# A Minibinder for a Hemerythrin Domain Protein, Mutant by Mutant

We begin with a 68-residue minibinder that lays two helices against a largely helical surface. Its target is a hemerythrin HHE cation binding domain-containing protein from Actinoplanes.

The target: MHPAMSSENGVHTLPEHLQAFALMHVGMRRDARRLVDAAPNVTPGTASALNSWWRQLHDVIDWHHRSEDDVLWPSLRALVPEFGAIEREMLHDHSALEESMAQVSANMRRSTGMAALAPAAHRFHQILVDHLRHEEAAIFPVLAGNLTIAQYTSIEQRIIGSAPPRVMSYLQPWMFDEADPSVTRQVGAGIPTPLRLLGNTLLRIRYQRTVDPVLALR

Our starting design: MRRILRFLARFFRPYFDRIQRNLDRALEELERNDPGSPEPREILRDSREYYRRLYRFFLAIVAEFDDD

Folding the sequences together gives this model.
């Protein structure tokens, strides 16, 4: 009997070349929980900081799932003939997730009541967690079993290289926040040294200034 | 601090240039040996574009903080 491939069983249990992908999912679940915990405590005086943080998370999630839809799924369909059914399930999941994120965004931008933010945050969290479990169960076996490391790395490079600057400057400190040290070391080794130095210094300081007000709302 | 950040950008330029030269040489060698399939060339071209974009991103960040 094999345990399912899942970031919830520890990212370190996954093949090394998949650990960055899995670590992004850990970061998304971490942040969805932070939103659920912060939402009941937001005040007019803290709403702007919460919204700034939410926009960064939103942009990361949006980029991640668009890159799957536009790059990863089509690449897998070309390499794995039966992938089309899985792809259709993932596109359906992404639509539901996008709608839930739109509801969170709506409650951040308008004066329509911070009271609606907590239920929207809870709904987003539940949909995200369910989607990530579904995706990992369906996709990780395909990535590990049907692609060479070189094939996967090429796709990953196209995806990472497509990140908008706002996303790219946030990803490294965001991915490593509360991450297992062994996973941080393994994933970090793949980052070119000049970028790793920026991510550990200037970008981490900027990241922490964005995150700290949200952590204070817990 | 501005002079230090510009120095770091110039200091790391050879790092990124070496990556590009290595990938260019690998692509030239691959084309001379003609593998009979486009995939190995596509993989190397993806890597070359990736590191080119990472270098441009590095420069953009340096420029952003240099103005602070």
């Amino acid at each position: 009997m094999h345990p399912a491939m899942s970031s919830e069983n520890g990212v370190h249990t996954l093949p090394e070349h998949l650990q960055a992908f899995a670590l992004m999912h850990v970061g998304m679940r971490r942040d969805a929980r932070r939103l659920v915990d912060a939402a009941p405590n937001v005040t007019p005086g803290t709403a702007s900081a919460l919204n700034s943080w939410w926009r960064q998370l939103h942009d990361v999630i949006d980029w991640h799932h668009r890159s799957e839809d536009d790059v990863l799924w089509p690449s897998l369909r070309a390499l794995v003939p039966e992938f089309g059914a899985i792809e259709r399930e993932m596109l359906h999941d992404h639509s539901a997730l996008e709608e839930s994120m739109a509801q969170v965004s709506a409650n951040m931008r308008r004066s329509t009541g911070m009271a609606a933010l907590a239920p929207a945050a809870h709904r987003f969290h539940q949909i995200l967690v369910d989607h990530l479990r579904h995706e990992e169960a369906a996709i990780f076996p395909v990535l590990a079993g049907n692609l060479t490391i070189a094939q996967y790395t090429s796709i990953e490079q196209r995806i990472i290289g497509s990140a908008p600057p706002r996303v790219m400057s946030y990803l490294q400190p965001w991915m490593f926040d509360e991450a297992d040290p062994s996973v941080t070391r393994q994933v970090g080794a793949g980052i070119p040294t000049p970028l790793r130095l920026l991510g550990n210094t200037l970008l981490r300081i900027r990241y922490q200034r964005t995150v700290d007000p949200v952590l204070a709302l817990r | 601090m501005r002079r230090i950040l510009r120095f770091l950008a110039r200091f790391f330029r050879p790092y990124f240039d070496r990556i590009q030269r290595n990938l260019d040489r690998a692509l030239e060698e691959l084309e001379r040996n003609d593998p009979g399939s486009p995939e190995p060339r596509e993989i190397l071209r993806d890597s070359r574009e990736y590191y080119r974009r990472l270098y441009r991103f590095f420069l953009a960040i340096v420029a952003e903080f240099d103005d602070d």

Every structure and binding effect here is computed, and nothing has been measured. To keep the chains apart, remember that all the target residues we discuss are numbered 150 or higher.

The binder's first helix brings Phe12, Tyr15 and Phe16 around the target's Pro194. Along its second helix, Glu39 and Asp46 make polar contacts with the target's Gln151, Ser154 and Arg158. Leu54, Phe57 and Phe58 then gather around the target's Leu195, while Glu64 and Phe65 reach its Arg206.

We compare each mutant with the best design so far, the incumbent.

## 1. F58V, E64L, F65Y

Together, F58V, E64L and F65Y are predicted to weaken binding greatly. In the incumbent, Phe58 covers the target's Pro194, Leu195 and Leu198, Glu64 pairs with Arg206, and Phe65 lies against Leu202, Leu203 and Arg206. The mutant cannot be placed reliably, so we can only infer that lost nonpolar bulk, a lost charge or an added hydroxyl is responsible. We keep the starting design.

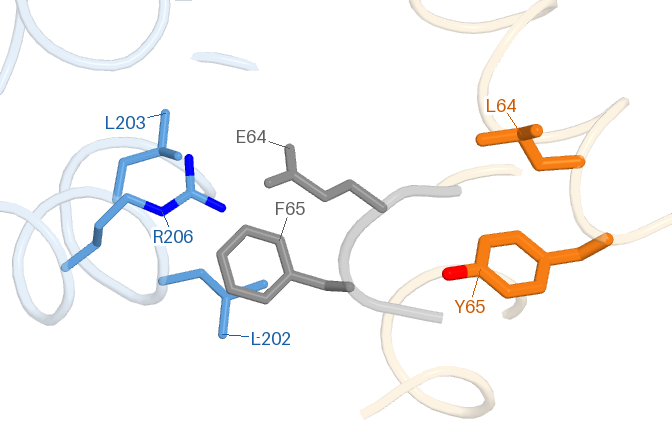
F65Y and E64L, with the mutant laid onto the incumbent's pose, show old side chains in gray, new ones in orange, and the target's Leu202, Leu203 and Arg206 in blue. Only one of the repeated predictions is pictured each time, with dashes for its possible hydrogen bonds; only those that persist from model to model count as bonds in the text.

## 2. Y50F, R53K, V62L

With Y50F, R53K and V62L, predicted binding is essentially unchanged. Phe50 meets the target's Gln157 and Ile160 as tyrosine does. Lys53 stays against Gly161 but lacks arginine's hydrogen bond to its backbone, and Leu62 just grazes Leu198. These conservative replacements seem tolerated, and the incumbent stays.

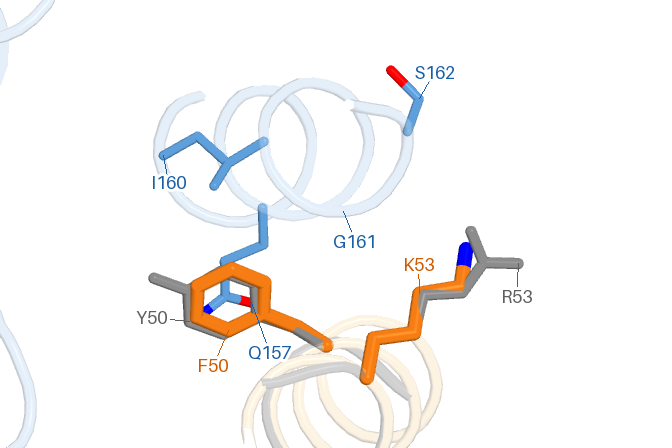
Y50F and R53K appear beside the target's Gln157, Ile160 and Gly161.

## 3. E39L, S47K, L54W

Combining E39L, S47K and L54W gives a much poorer predicted binder, which we set aside. Leu39 cannot make glutamate's hydrogen bond to the target's Gln151, while Lys47, like serine, only brushes Gln157. Trp54 keeps leucine's partners, Pro192 and Leu195, and adds Ile160, Met168 and Ile191. Elsewhere, Tyr50 gains a hydrogen bond to the Gly190 backbone and Phe12 leaves Leu197. Notice that extra contacts need not help: the bulky indole may disturb the fit, or the lost Gln151 bond may matter more.

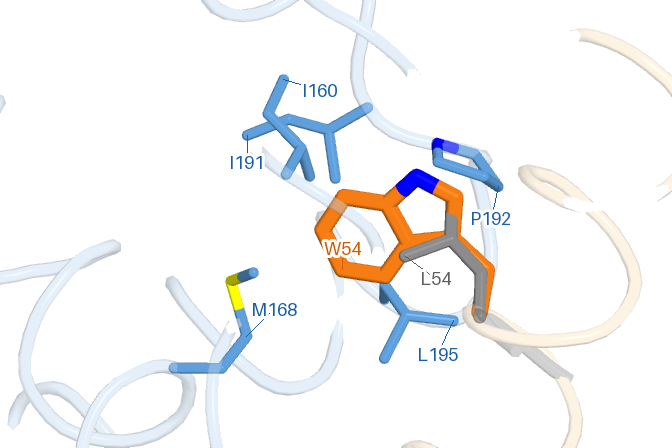
L54W sits among the target's Ile160, Met168, Ile191, Pro192 and Leu195.

## 4. Y50F, F65L

The predicted effect of Y50F with F65L is negative. Position 50 keeps its partners, but Leu65 holds only the target's Leu202, giving up Leu203 and Arg206. That shorter reach is the likelier cause, despite a new contact between Ile61 and the target's Ser169. Neither replacement is kept.

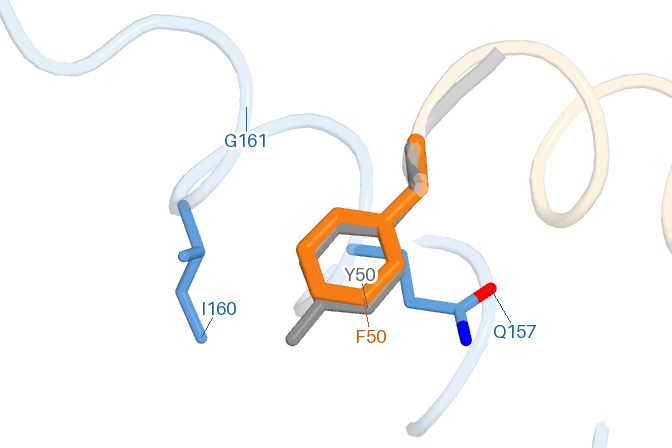
Y50F is drawn with the target's Gln157, Ile160 and Gly161.

## 5. F12Y, R53L, F57L

After F12Y, R53L and F57L, predicted binding is sharply reduced, and the incumbent stands. Originally, Phe12 rests on the target's Pro194 and Leu197, Arg53 bonds to the Gly161 backbone, and Phe57 meets Met168, Ser169 and Leu195. No trustworthy arrangement emerges for the mutant, so contacts cannot tell us which change matters.

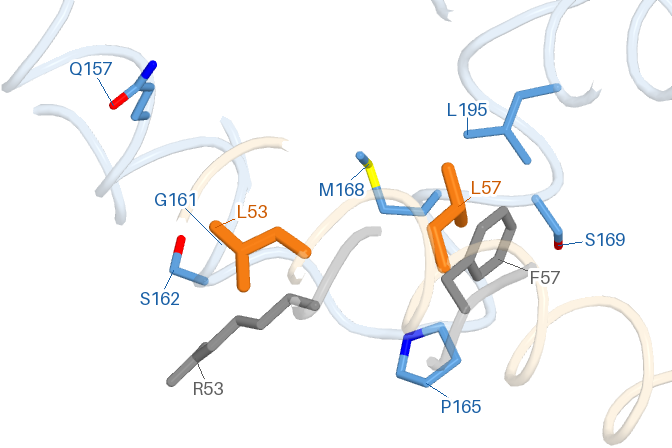
F57L and R53L are shown near the target's Gly161, Met168, Ser169 and Leu195.

## 6. I43F, Y50F

Pairing I43F with Y50F has a strongly negative predicted effect, so we discard the pair. Phe43 retains isoleucine's contacts with the target's Ala150 and Ser154 and adds Thr153. Phe50 keeps its neighbours, and Ser47 gains a hydrogen bond to Gln157. These contacts do not explain the loss, although a rigid ring may fit poorly against this target helix.

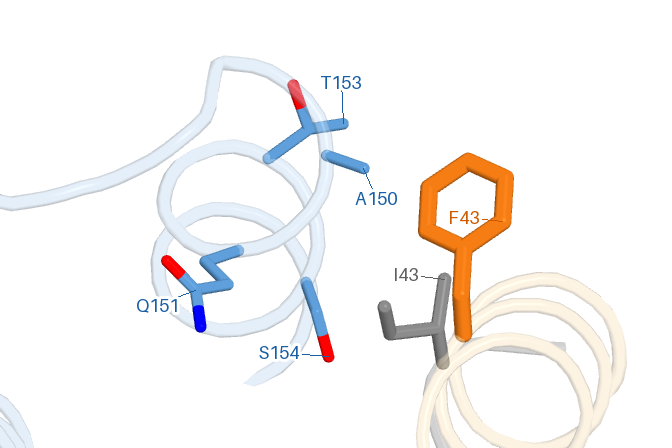
I43F faces the target's Ala150, Thr153 and Ser154.

## 7. Y15R, L54Q, F57M

The mutant carrying Y15R, L54Q and F57M is a poorer predicted binder. Tyr15 lies against the target's Pro192 and Pro194 and hydrogen-bonds to the Thr193 backbone, whereas Arg15 finds no lasting partner. Gln54 puts a polar amide against nonpolar Pro192 and Leu195. Met57 keeps Met168 but shifts toward Ala163, Pro164 and Pro165, and Arg53 loses its bond to Gly161. The changes at 15 and 54 plausibly outweigh contacts gained elsewhere, and the incumbent remains.

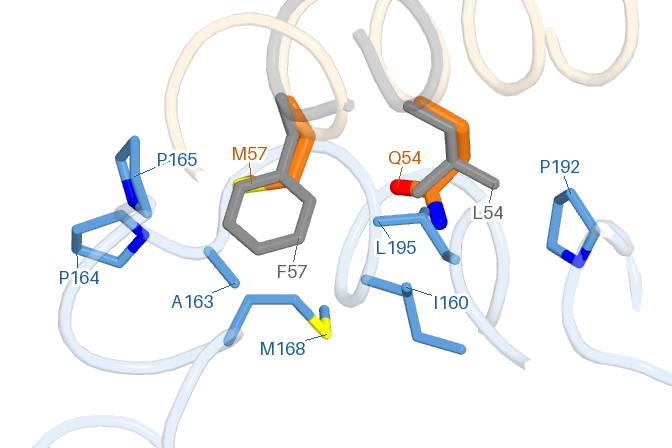
F57M and L54Q appear with the target's Pro165, Met168, Pro192 and Leu195.

## 8. L54M, D66A

With L54M and D66A, predicted binding is improved. Met54 preserves leucine's contacts with the target's Pro192 and Leu195 and also reaches Met168. Flexible and nonpolar, methionine may suit this patch better than bulky tryptophan or polar glutamine. Position 66 has no stable target contact before or after, but alanine generally favors a helix more than aspartate does, so either replacement could contribute. We carry both forward in a new incumbent.

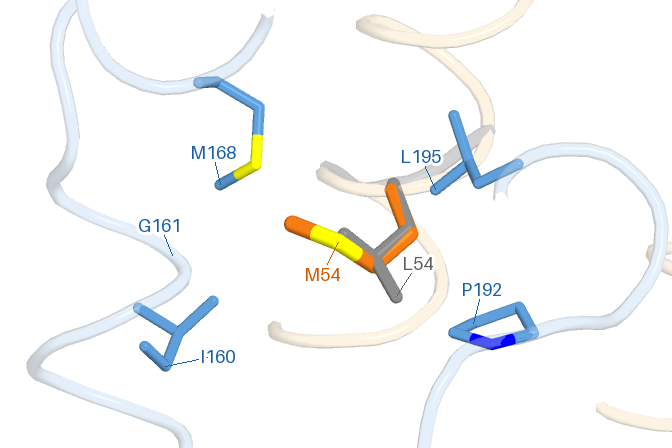
L54M is shown with the target's Ile160, Met168, Pro192 and Leu195.

## 9. Y50F, F65L

On this incumbent, Y50F and F65L leave predicted binding about the same. Phe50 keeps its contacts, and Leu65 now holds both Leu202 and Leu203 of the target. It still leaves Arg206, but the binder's Asp68 forms a salt bridge there. This may explain the milder outcome than in mutant 4, though other contacts shift too, with Met54 losing Met168. We retain the incumbent.

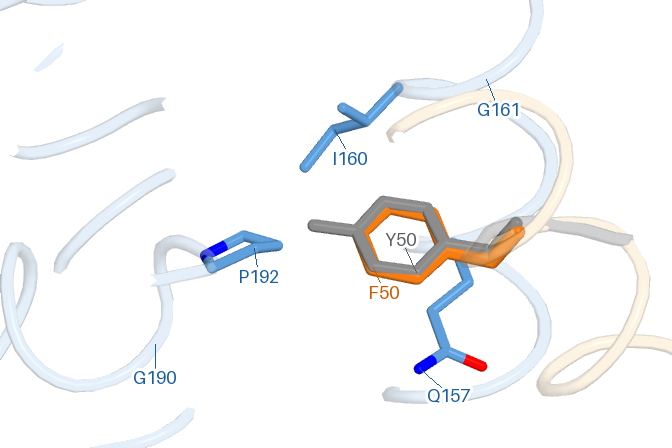
Y50F appears among the target's Gln157, Ile160, Gly190 and Pro192.

## 10. F57S, E64D, F65L

The combination of F57S, E64D and F65L is predicted to strengthen binding. In the incumbent, Phe57 leans on the target's Pro165 and Met168, which Ser57 only skims. Asp64 preserves the salt bridge to Arg206, and Leu65 keeps Leu202 and Leu203 while releasing Arg206.

Now consider the neighbours. Met54 gains the target's Ile160, Ala60 gains Pro165 and Ile61 gains Met168, although Ile61 leaves Leu198 and Arg53 loses its bond to Gly161. Perhaps smaller side chains let the helix settle more snugly, but we cannot credit any one replacement. All three enter the new incumbent.

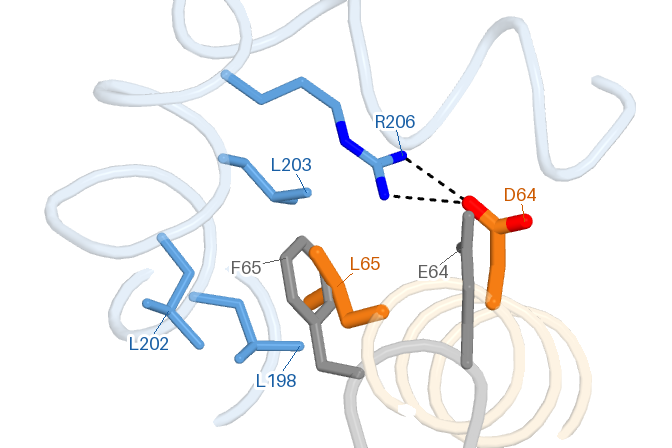
F65L and E64D are drawn beside the target's Leu202, Leu203 and Arg206.

## 11. F12H, I43F, D68E

Introducing F12H, I43F and D68E reduces predicted binding. The smaller, more polar His12 keeps the target's Pro194 but loses Leu197. Phe43 trades Ser154 for Thr153, and nearby Glu39 loses its hydrogen bond to Gln151. Since Glu68 maintains aspartate's salt bridge with Arg206, suspicion falls on the other two replacements. We keep none of them.

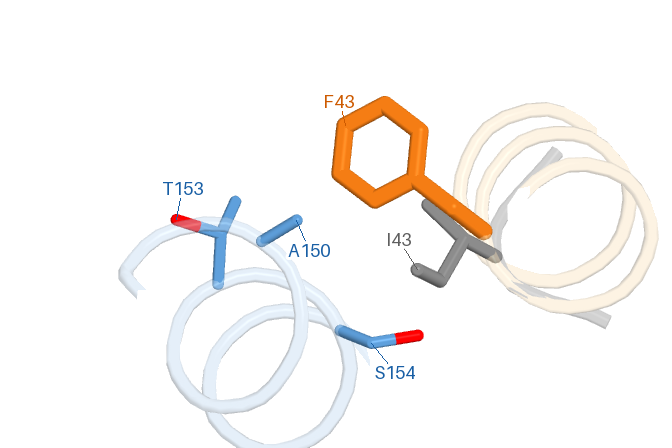
I43F is shown against the target's Ala150, Thr153 and Ser154.

## 12. E42Q, Y50F, V62L

For E42Q, Y50F and V62L, the predicted effect is roughly neutral. Position 42 remains at the fringe of the target's Ser154, and Phe50 retains Gln157 and Ile160. Leu62 makes fuller contact with Leu198 than valine does, without evident benefit, so the incumbent stays.

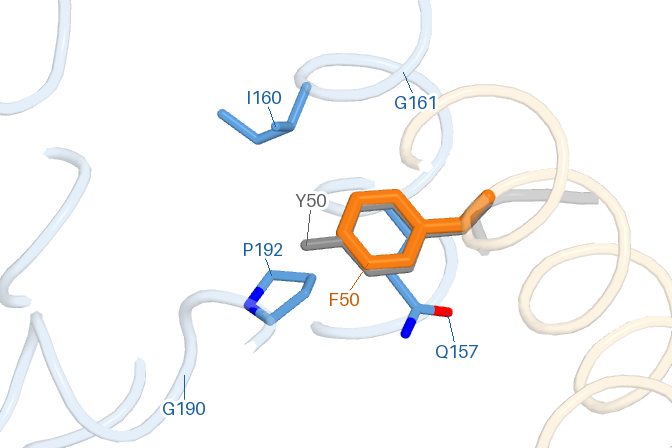
Y50F sits near the target's Gln157, Ile160 and Pro192.

## 13. Y50F, D68E

Predicted binding is effectively unchanged by Y50F with D68E. The ring at 50 still meets the target's Gln157 and Ile160, and the longer acid at 68 still pairs with Arg206. Both replacements appear to preserve the chemistry in use, and neither is adopted.

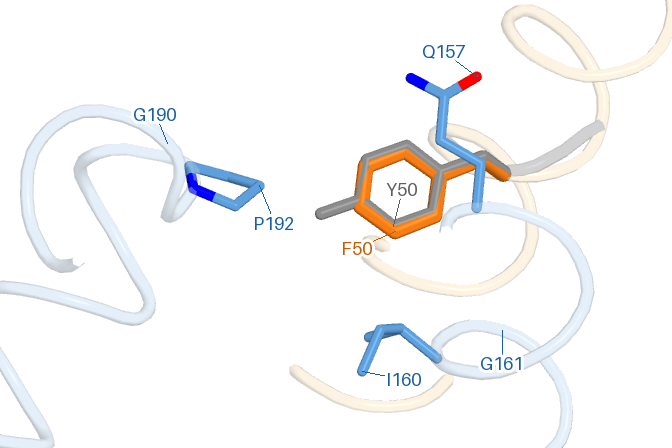
The target's Gln157, Ile160 and Gly161 are drawn around Y50F.

## 14. F12H, I43F, Y50F

F12H, I43F and Y50F together make a poorer predicted binder, leaving the incumbent in place. As in mutant 11, His12 loses the target's Leu197, Phe43 moves from Ser154 to Thr153, and the bond from Glu39 to Gln151 disappears. Phe50 keeps its contacts. Phe43 has now appeared in three poorer mutants, which suggests a misfit, though His12 may share the blame.

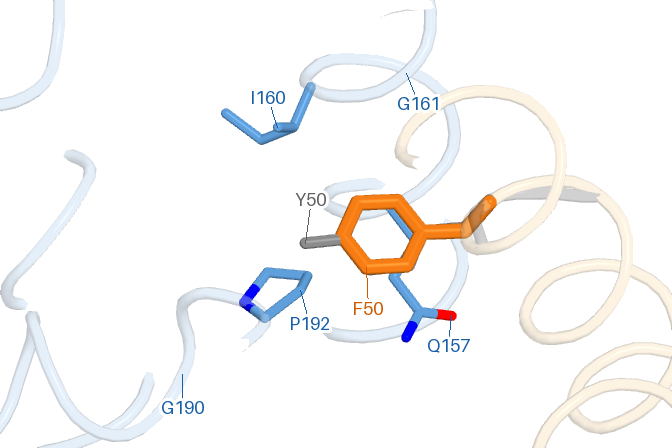
Y50F is pictured with the target's Gln157, Ile160 and Gly190.

## 15. Y15S, E42Q, D46S

Y15S, E42Q and D46S are predicted to weaken binding substantially. Ser15 loses all of tyrosine's contacts along the target's Pro192 to Pro194, and Phe16 also lets go of Pro194. Ser46 still hydrogen-bonds to Ser154 but cannot replace aspartate's salt bridge with Arg158. Gln42 loses only a glancing contact and is tolerated in mutant 12, so the two serines are the likelier causes. The incumbent holds.

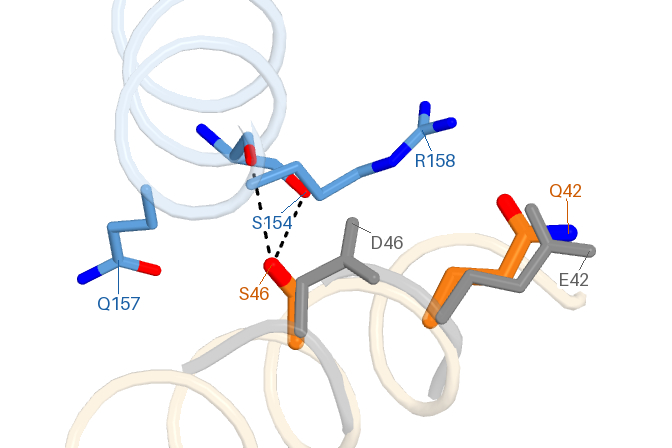
D46S and E42Q appear beside the target's Ser154, Gln157 and Arg158.

## 16. S47P, A60R, D64Y

With S47P, A60R and D64Y, the predicted effect is strongly negative. The mutant has no dependable placement, so we reason from the incumbent, which we keep. Proline at 47 could disrupt the binder's second helix, arginine could crowd the spot where Ala60 meets the target's Pro165, and tyrosine lacks the charge that pairs Asp64 with Arg206.

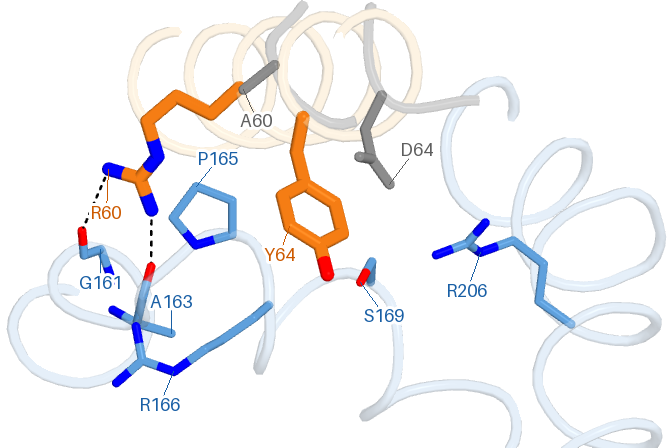
A60R and D64Y are shown with the target's Pro165, Arg166 and Arg206.

## What this target wants

Our best design overall carries L54M, F57S, E64D, F65L and D66A, and is a better predicted binder than the start, with a confidently modelled interface.

Its sequence: MRRILRFLARFFRPYFDRIQRNLDRALEELERNDPGSPEPREILRDSREYYRRMYRSFLAIVADLADD

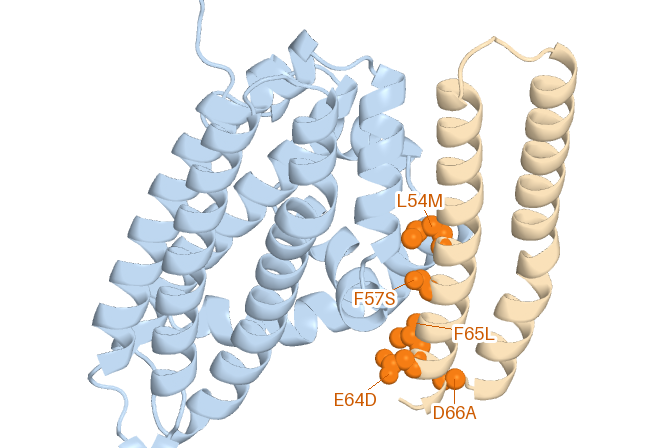
The whole complex shows the target in pale blue and the binder in pale orange, with side chains that differ from the start as orange spheres.

Because the replacements come in groups, lessons about single positions remain inferences. The predictions favor aromatic binder residues at 12, 15, 16, 51 and 58 around the target's Pro192 to Leu198, with Tyr15 also bonding to the backbone. They favor flexible, nonpolar methionine at 54, small side chains at 57 and 60, and aliphatic ones at 61 and 65, although leucine at 65 depends on its context.

For polar contacts, they favor keeping Glu39 by the target's Gln151, and acids facing its arginines: Asp46 for Arg158, and positions 64 and 68 for Arg206, where either acid can pair. Binder position 50 appears to accept tyrosine or phenylalanine.

They argue against losing the ring at 15, and they cast doubt on phenylalanine at 43, histidine at 12, tryptophan or glutamine at 54, removing the paired acids, and proline within the second helix.